The target is a PqqD family protein from Streptomyces, possibly a single domain of it: MPLADTRRLRLVGSLHLQPGPEGTAQVVDDRTFTAAHVNTSARILLEALREPRTQEDLQAIFAKAADCSQKETVGPVARLVEELVEYGWVEEVDGEA

The starting antibody Fv, with heavy (H:) and light (L:) chains each numbered sequentially: VH: QVQLLESGAELARPGASVKLSCKASGYSDSSGYYQWVRQRPGQGLEWIGAIDANSRTARYSQKFKGKATLTADTSSSTASMQLSSLASEDSAVYYCARNADYKIYWGQGTSVTVSS VL: DIQMTQSPSSLSASLGGKVTITCKANQDIYKSIAWYQHKPGKGPRLLIYYLNRLLSGISSRFSGSGSGRDYSFSISNLEPEDAATYYCLQIYTKDKTFGGGTKLEIK

Folding the sequences together gives this model.
């Protein structure tokens, strides 16, 4: 199990989420002028990240949404967070708000 | 007033590599999102890829994976694209763009000619 | 791969008129489309993204619409500077794809 990660993450300010079918979403990014369709797992984390969250917070939120143990979400959440940061959609917030 | 300074025209032999650069100035926001497209003679535009300079994360169209390599340097406000294993099909005008202040600024293009 | 079929490939129109250009995707792209203007010797210019969102400083004479696989771009009250080649760009996937372009001439 990873050590407590106190870094907080949130959506970059240019993102707009719009509902998609069957629990999916559209992500529209006004900084890059891009859009994307995202699956339910990504939508759940992106919605949670409207407020600053730690990875542990995201694990709990995802576990509740997927009706599984939080331990089971550690790997999937870490991979998805990494992808969202690579897309430029999620950024680290170092205690400032 | 935002300006993009692109590197000059390139003439290359088949199999060589070239590195194109795009230097931005005259903006106030710190986000560094750069894009590259090309236009071959008599053809339409092709999207090559983009790089977020802050995360240094690049995205490529499938056609250009292995052909193009994008890098960016926030301290110098410069994005670069290396094109490798050049072939005659890579002769084109290459354009870069920088997003700044919720706008997008395109360069005038850099010509690359691959001799036969 | 998503392919964008743009039509017509060229067209000619009179000042003050209106033109409409279409793009059809080979799959649903959920309004994830942008429209570019390109003039010889200049860089491309983004006019519209995500279906109908005009960039700052772009005239409301430019508009976009559509859904599913079928999208349209229109220019009203044509001006001489509208002579250009116009491209749709699907922005739904990481592999962005331009349409083939439409060359607009103003008589």
């Amino acid at each position: 199990m990873p050590l407590a990660d106190t870094r907080r993450l949130r959506l970059v300010g240019s993102l707009h989420l719009q509902p998609g079918p069957e629990g999916t979403a559209q992500v529209v990014d006004d900084r890059t002028f891009t859009a994307a369709h995202v699956n339910t797992s990504a939508r759940i984390l992106l919605e949670a990240l409207r407020e600053p969250r730690t990875q542990e917070d995201l694990q709990a939120i995802f576990a509740k949404a997927a009706d599984c143990s939080q331990k089971e979400t550690v790997g999937p959440v870490a991979r998805l967070v990494e992808e969202l940061v690579e897309y430029g959609w999620v950024e680290e917030v170092d205690g400032e708000a | 007033q935002v300006q993009l300074l692109e590197s000059g025209a390139e003439l290359a032999r088949p199999g060589a590599s070239v590195k194109l650069s795009c230097k931005a100035s005259g903006y106030s926001d710190s986000s560094g999102y750069y894009q590259w497209v090309r236009q071959r003679p008599g053809q339409g535009l092709e999207w090559i890829g983009a790089i977020d300079a802050n995360s240094r994360t690049a995205r490529y169209s499938q056609k250009f994976k292995g052909k193009a390599t994008l890098t960016a340097d926030t301290s110098s406000s410069t994005a670069s694209m290396q094109l490798s294993s050049l072939a005659s099909e890579d002769s084109a005008v290459y354009y870069c763009a920088r997003n700044a202040d919720y706008k997008i600024y395109w360069g005038q293009g850099t010509s690359v000619t691959v001799s036969s | 791969d998503i392919q964008m079929t743009q039509s017509p490939s060229s067209l000619s129109a009179s000042l003050g008129g209106k033109v409409t250009i279409t793009c059809k995707a080979n799959q649903d792209i959920y309004k994830s489309i942008a429209w570019y203007q390109h003039k010889p010797g200049k860089g491309p210019r983004l006019l519209i993204y995500y279906l109908n969102r005009l960039l700052s400083g772009i005239s409301s004479r430019f508009s976009g619409s559509g859904s599913g696989r079928d999208y349209s771009f229109s220019i009203s009250n044509l001006e001489p500077e509208d002579a250009a080649t116009y491209y749709c760009l699907q922005i739904y996937t990481k592999d962005k794809t331009f349409g083939g372009g439409t060359k607009l001439e103003i008589k």

All structures and binding outcomes here come from predictions and their interface scores, not from measurements.

## Variant 1: H:K103V/L:Y30Q

H:K103 only grazes target F33, and L:Y30 grazes Q26 and H37 (unprefixed residues are always the target's). Predicted binding is weaker than for the starting design, our baseline. H:V103 and L:Q30 keep these faint contacts, the glutamine also brushes P21, and H:S31 loses R31. Giving up the aromatic ring may matter, but the contacts offer no clear explanation.

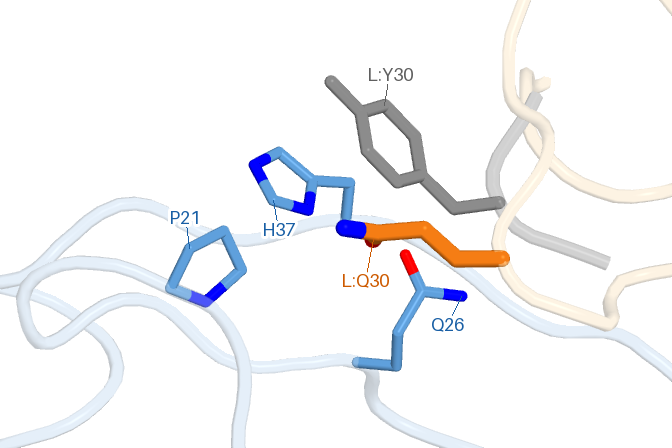
L:Y30Q near P21, Q26 and H37, with the old side chain gray, the new one orange and target residues blue. Only one of the repeated predictions is pictured each time, with dashes for its possible hydrogen bonds; only those that persist from model to model count as bonds in the text.

## Variant 2: H:S31D/H:Y102L/L:K96Q

The original residues rest against R31, D30 and T34, respectively. The score is essentially unchanged, so the baseline stays. All three contacts fade, and the new aspartate forms no salt bridge with R31. Gains elsewhere may compensate: L:Y30 settles against H37, and L:I91 makes a backbone hydrogen bond with A35.

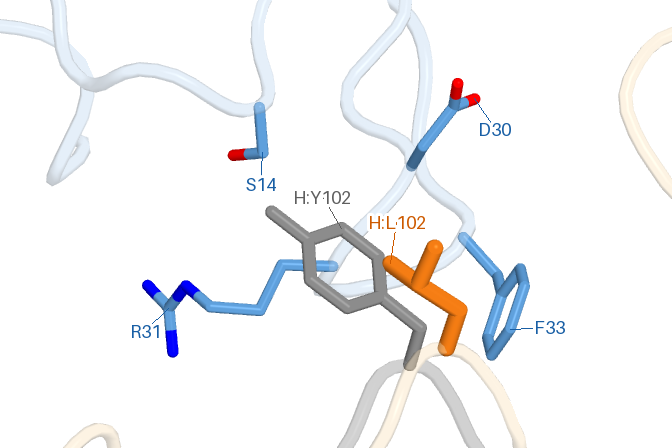
H:Y102L with S14, D30, R31 and F33.

## Variant 3: H:S31P/L:Y49N

H:S31 contacts R31, while the framework residue L:Y49 hydrogen-bonds to D30 and lies against both D30 and F33. This variant is far inferior by the score, and its complex cannot be modelled reliably. Asparagine probably lacks the reach and ring surface to serve both target residues, though proline may also distort CDR-H1.

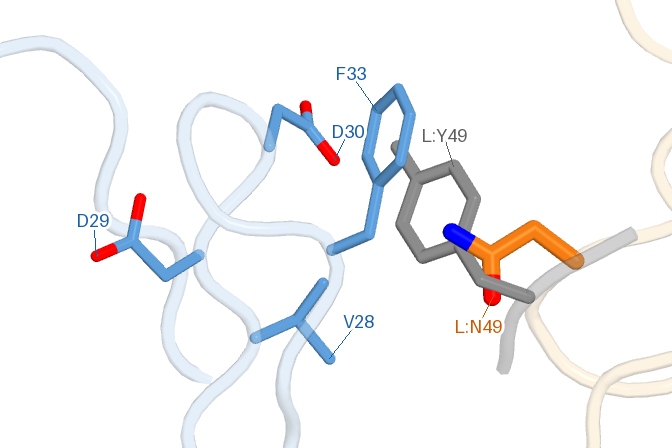
L:Y49N with V28, D29, D30 and F33.

## Variant 4: L:Y50S/L:Y92F

L:Y50 covers V28 and A35, and L:Y92 leans on H37. Predicted binding is weaker. L:F92 still meets H37, but L:S50 keeps only V28, and H:S31 loses R31. New contacts from L:Y30 to H37 and L:R53 to V28 do not make up the difference. Serine is plausibly too small to cover this nonpolar strand surface.

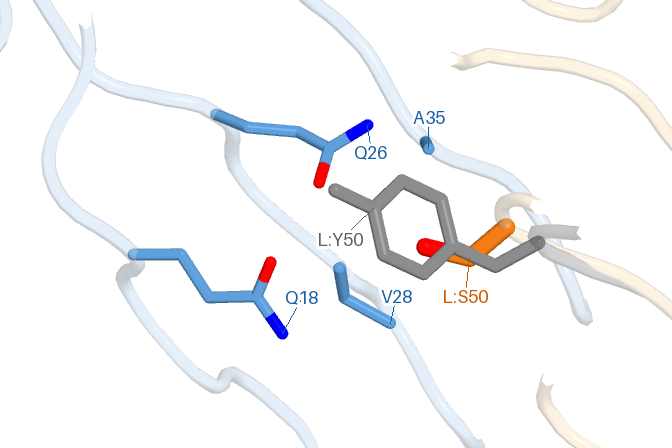
L:Y50S with Q18, Q26, V28 and A35.

## Variant 5: H:Y102W/L:Y50H

H:Y102 sits against D30, and L:Y50 against V28 and A35. The pair gives much weaker predicted binding, with no dependable placement on the target. Tryptophan could crowd the D30 loop, or the smaller, more polar histidine could suit V28 and A35 poorly.

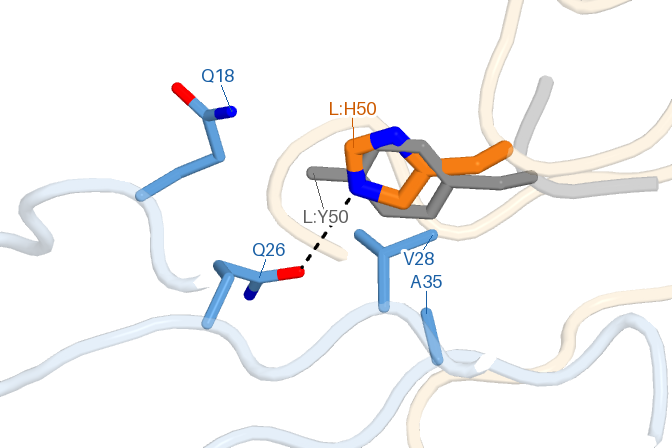
L:Y50H with Q18, Q26, V28 and A35.

## Variant 6: H:G32A/H:T57S/H:I104Q

H:G32 has no steady contact, H:T57 touches E86, and H:I104 touches F33. Predicted binding is about the same, and the changes are not kept. H:A32 brushes R31 as H:S31 loses it, and H:S57 loosens from E86. H:Q104 still lies against F33, suggesting that this contact does not need a strictly hydrophobic side chain.

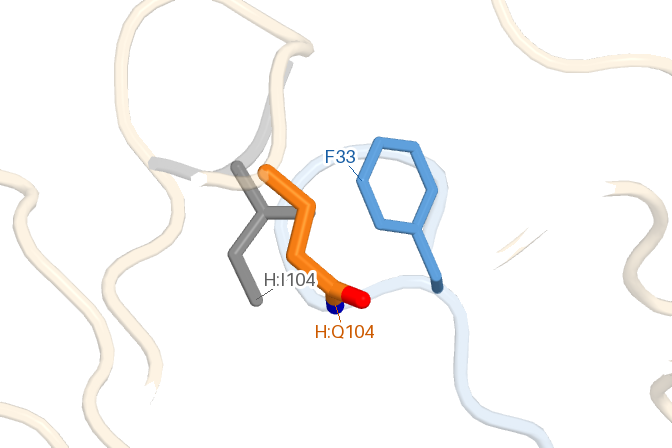
H:I104Q beside F33.

## Variant 7: L:S32Q/L:Y50F

L:S32 hydrogen-bonds to Q26, close to where L:Y50 covers V28 and A35. By the score the result is far inferior, and the binding geometry is uncertain. Glutamine may be too long for the serine's space, or the tyrosine hydroxyl may matter near polar Q18 and Q26. All three replacements of L:Y50 have now lost ground, though always alongside another change.

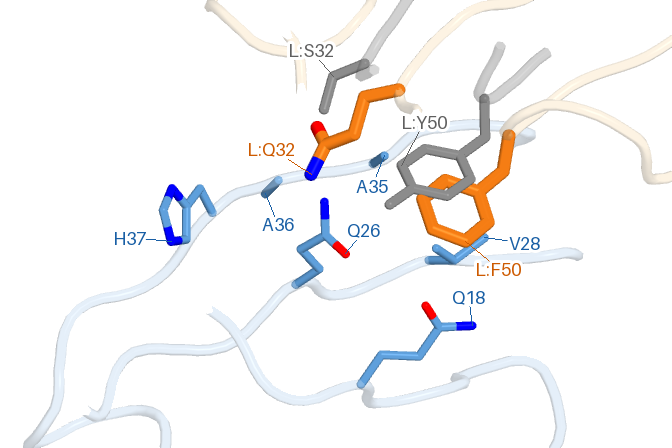
L:S32Q/L:Y50F with Q18, Q26, V28, A35 and H37.

## Variant 8: H:Y102G/H:I104A/L:S32G

These residues contact D30, F33 and Q26, respectively, the last through a hydrogen bond. The score hardly moves, and the baseline stands. H:A104 still reaches F33, while the glycines merely skim F33 and Q26. Apparently none of the three original side chains is essential here, which shows that a contact can exist without contributing much.

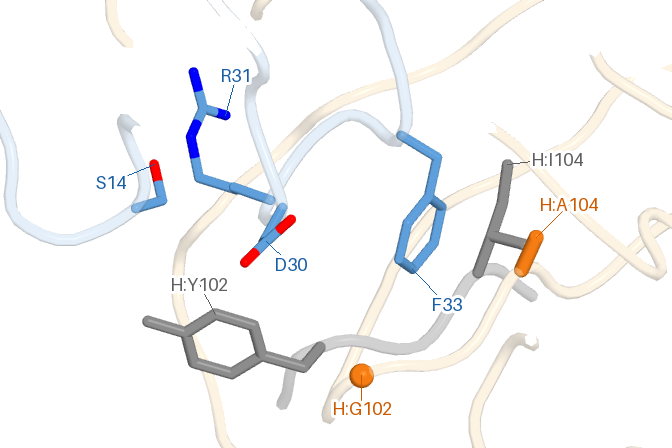
H:Y102G/H:I104A with S14, D30, R31 and F33.

## Variant 9: H:D52G/H:Y102Q/L:Y30R

H:D52 forms a salt bridge with R31, H:Y102 contacts D30, and L:Y30 lightly touches Q26 and H37. Predicted binding comes out weaker, and the model gives no trustworthy arrangement. Since H:102 has tolerated leucine and glycine, the lost salt bridge or the arginine at L:30 is the likelier cause.

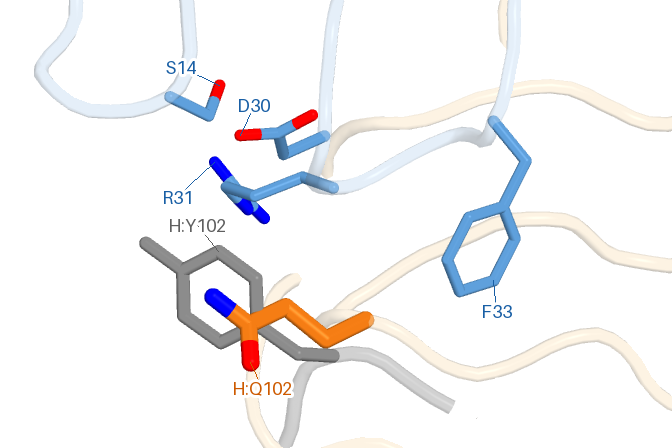
H:Y102Q with S14, D30, R31 and F33.

## Variant 10: H:N99Y/L:Y30R

H:N99 hydrogen-bonds to the backbone of R31 and lies against F33, while L:Y30 skims Q26 and H37. This combination is far inferior by the score, with no reliable complex. A bulky tyrosine probably cannot reproduce the short amide's bond to the loop backbone, although L:Y30R again clouds the attribution.

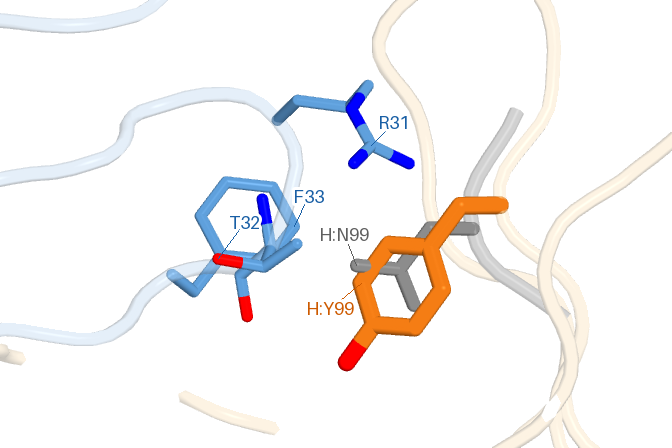
H:N99Y near R31, T32 and F33, with the variant laid onto the earlier design's pose.

## Variant 11: H:T57R/H:D101T/L:Y92N

H:T57 touches E86, H:D101 has no steady partner, and L:Y92 leans on H37. Predicted binding is much stronger, and this variant becomes the baseline.

H:T101 now contacts D30, and neighboring H:Y102 gains two kinds of hydrogen bond to D30, one of them between backbones. Removing a negative charge plausibly lets CDR-H3 approach this acidic residue. H:R57 keeps the E86 contact and brings a complementary charge, though no salt bridge appears. L:N92 leaves H37 and brushes T34 and A35, L:Y30 settles against Q26, and H:S31 loses R31. No single change can be given the credit.

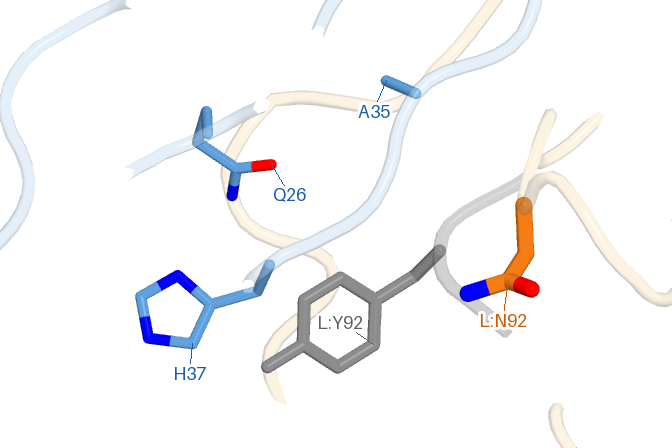
L:Y92N with Q26, A35 and H37.

## Variant 12: L:S32G/L:K96Q

In the new baseline, L:S32 only grazes Q26 and A35, and L:K96 grazes T32, F33 and T34. The variant is superior by the score, so both changes carry forward. L:G32 keeps a faint contact with A35, and L:Q96 with F33 and T34. No new contact explains the gain, but shedding bulk and an unpaired charge may ease the fit. Both changes appeared earlier in neutral variants, so their value may depend on context.

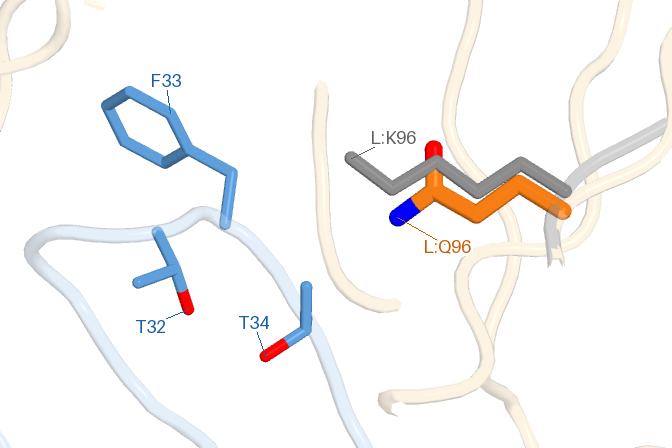
L:K96Q with T32, F33 and T34.

## Variant 13: H:S28T/L:T93F

H:S28 makes no steady contact. L:T93 touches W89 and hydrogen-bonds to the A35 backbone through both its own backbone and its side chain. Predicted binding is stronger, making this the baseline.

L:F93 gives up the side-chain bond but keeps the backbone one, and it nestles among T34, A36, Y87 and W89. Burying a ring in this partly aromatic patch is the likely benefit, since H:T28 stays out of contact, although the two changes are not tested apart.

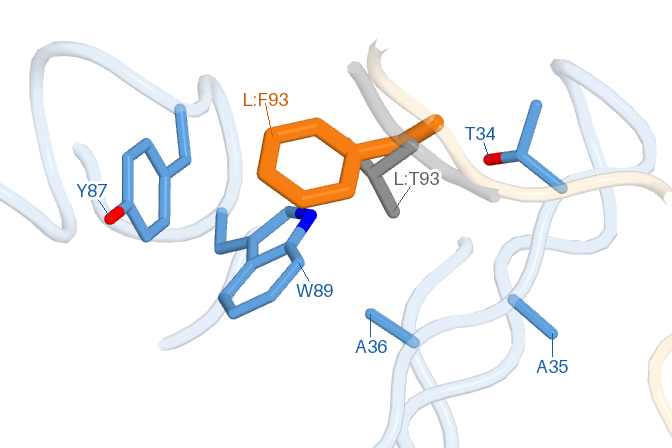
L:T93F with T34, A35, A36, Y87 and W89.

## Variant 14: H:I104V/L:Y30T

H:I104 contacts F33, and L:Y30 now lies firmly against Q26 and H37. Predicted binding is far weaker, and the antibody's placement becomes uncertain. H:104 accepted glutamine and alanine on the earlier baseline, so suspicion falls on L:T30, probably too short to span Q26 and H37.

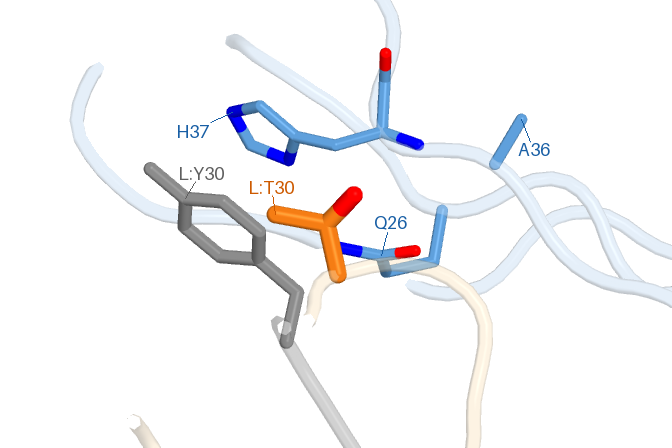
L:Y30T near Q26, A36 and H37, with the variant laid onto the earlier design's pose.

## Variant 15: L:Y30P/L:L55R

L:Y30 spans Q26 and H37, and L:L55 sits against F33. The score rates this variant far inferior. L:P30 loses H37 and scarcely reaches Q26, while L:R55 still contacts F33. Elsewhere, H:N99 loses a hydrogen bond to the T32 backbone, and L:Y50 loses Q18. The missing ring again looks costly, though a charge beside hydrophobic F33 could contribute.

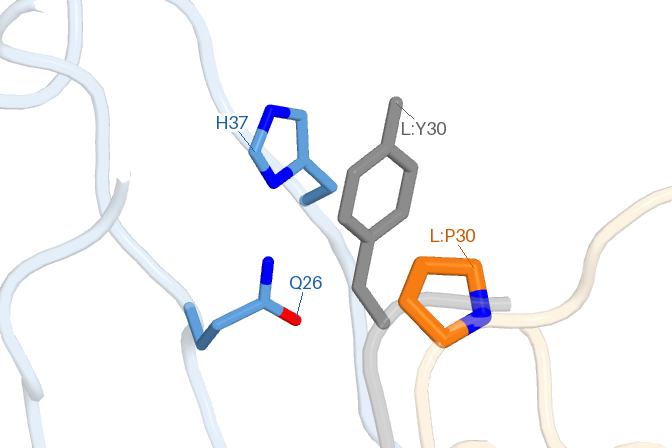
L:Y30P with Q26 and H37.

## Variant 16: H:A100D/H:T101E

H:A100 brushes D30, R31 and F33, and H:T101 contacts D30. Predicted binding is roughly unchanged, so the baseline remains. Neither acidic residue holds a contact, and the hydrogen bonds from H:Y102 to D30 and from H:N99 to T32 disappear. This fits repulsion by D30, perhaps offset by new contacts from H:S31 and H:Y102 to R31. It also cautions against crediting variant 11 to charge removal alone.

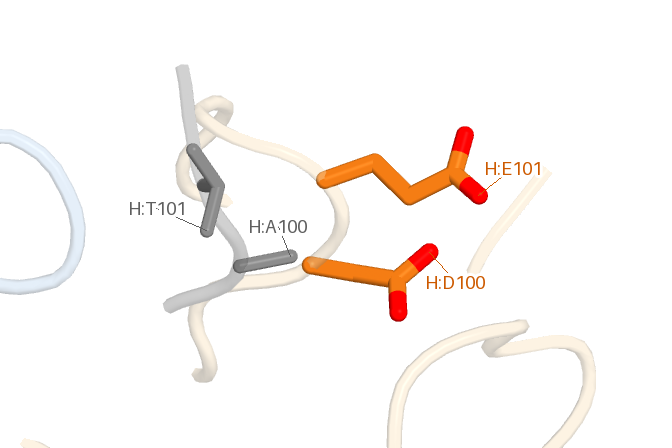
H:A100D/H:T101E, with the old binder laid onto the new pose and no target residue close enough to draw.

## Variant 17: H:Y33H/H:A100L

H:Y33 rests against T32, and H:A100 brushes D30, R31 and F33. The score is level with the baseline, and neither change is kept. Histidine preserves the T32 contact, and leucine makes the same light contacts as alanine. Both positions seem to allow some variation in size.

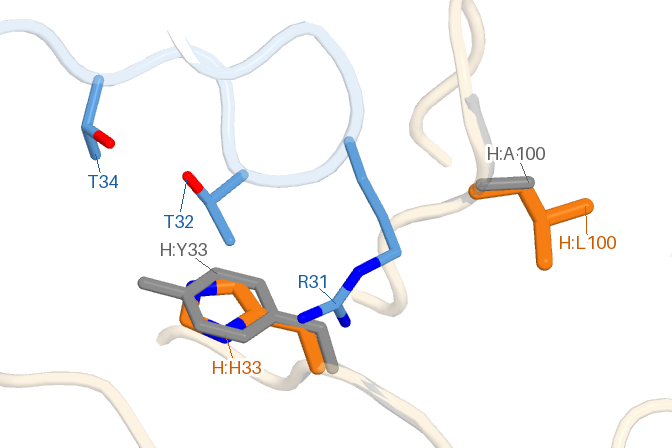
H:Y33H/H:A100L with R31, T32 and T34.

## What the predictions favor

The best design is variant 13, which combines H:S28T/H:T57R/H:D101T/L:S32G/L:Y92N/L:T93F/L:K96Q. Its interface is modelled with confidence, and its predicted binding is much stronger than the starting design's.

Final sequence: VH: QVQLLESGAELARPGASVKLSCKASGYTDSSGYYQWVRQRPGQGLEWIGAIDANSRRARYSQKFKGKATLTADTSSSTASMQLSSLASEDSAVYYCARNATYKIYWGQGTSVTVSS VL: DIQMTQSPSSLSASLGGKVTITCKANQDIYKGIAWYQHKPGKGPRLLIYYLNRLLSGISSRFSGSGSGRDYSFSISNLEPEDAATYYCLQINFKDQTFGGGTKLEIK

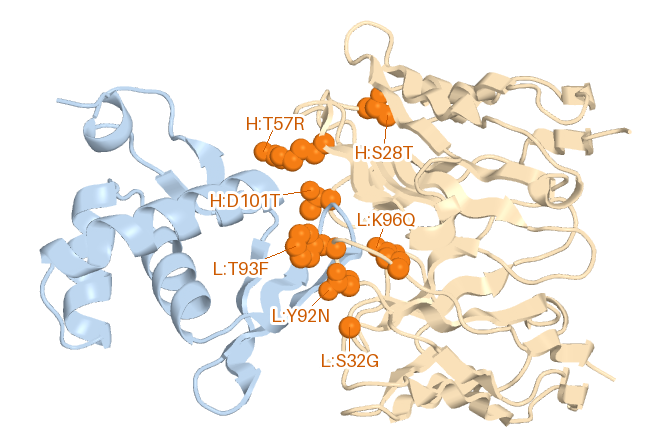
The whole final complex, with the target pale blue, the binder pale orange and side chains that differ from the start as orange spheres.

On the target's D30–F33 loop, the predictions favor matched charges and hydrogen-bonding partners. H:D52 pairs with R31 and L:R53 with D30. L:Y49 and H:Y102 also hydrogen-bond to D30, and the compact amide of H:N99 bonds to the backbone of R31 and T32. F33 is surrounded by the largely hydrophobic L:L46, L:Y49, L:L55 and H:I104.

Along the strands, they favor rings: tyrosine at L:30 across Q26 and H37, tyrosine at L:50 over V28 and A35, and phenylalanine at L:93 against Y87 and W89. The backbones of L:I91 and L:F93 hydrogen-bond to A35, with glycine at L:32 and neutral amides at L:92 and L:96 nearby. At the helix, arginines H:57 and H:59 bond to the backbone of V85 and E86.

The predictions argue against replacing L:Y30, L:Y49 or L:Y50, removing H:D52, or adding bulk at H:99 or L:32. Positions H:33, H:100, H:101, H:102 and H:104 appear more forgiving. Because every variant combines changes, these preferences remain inferences.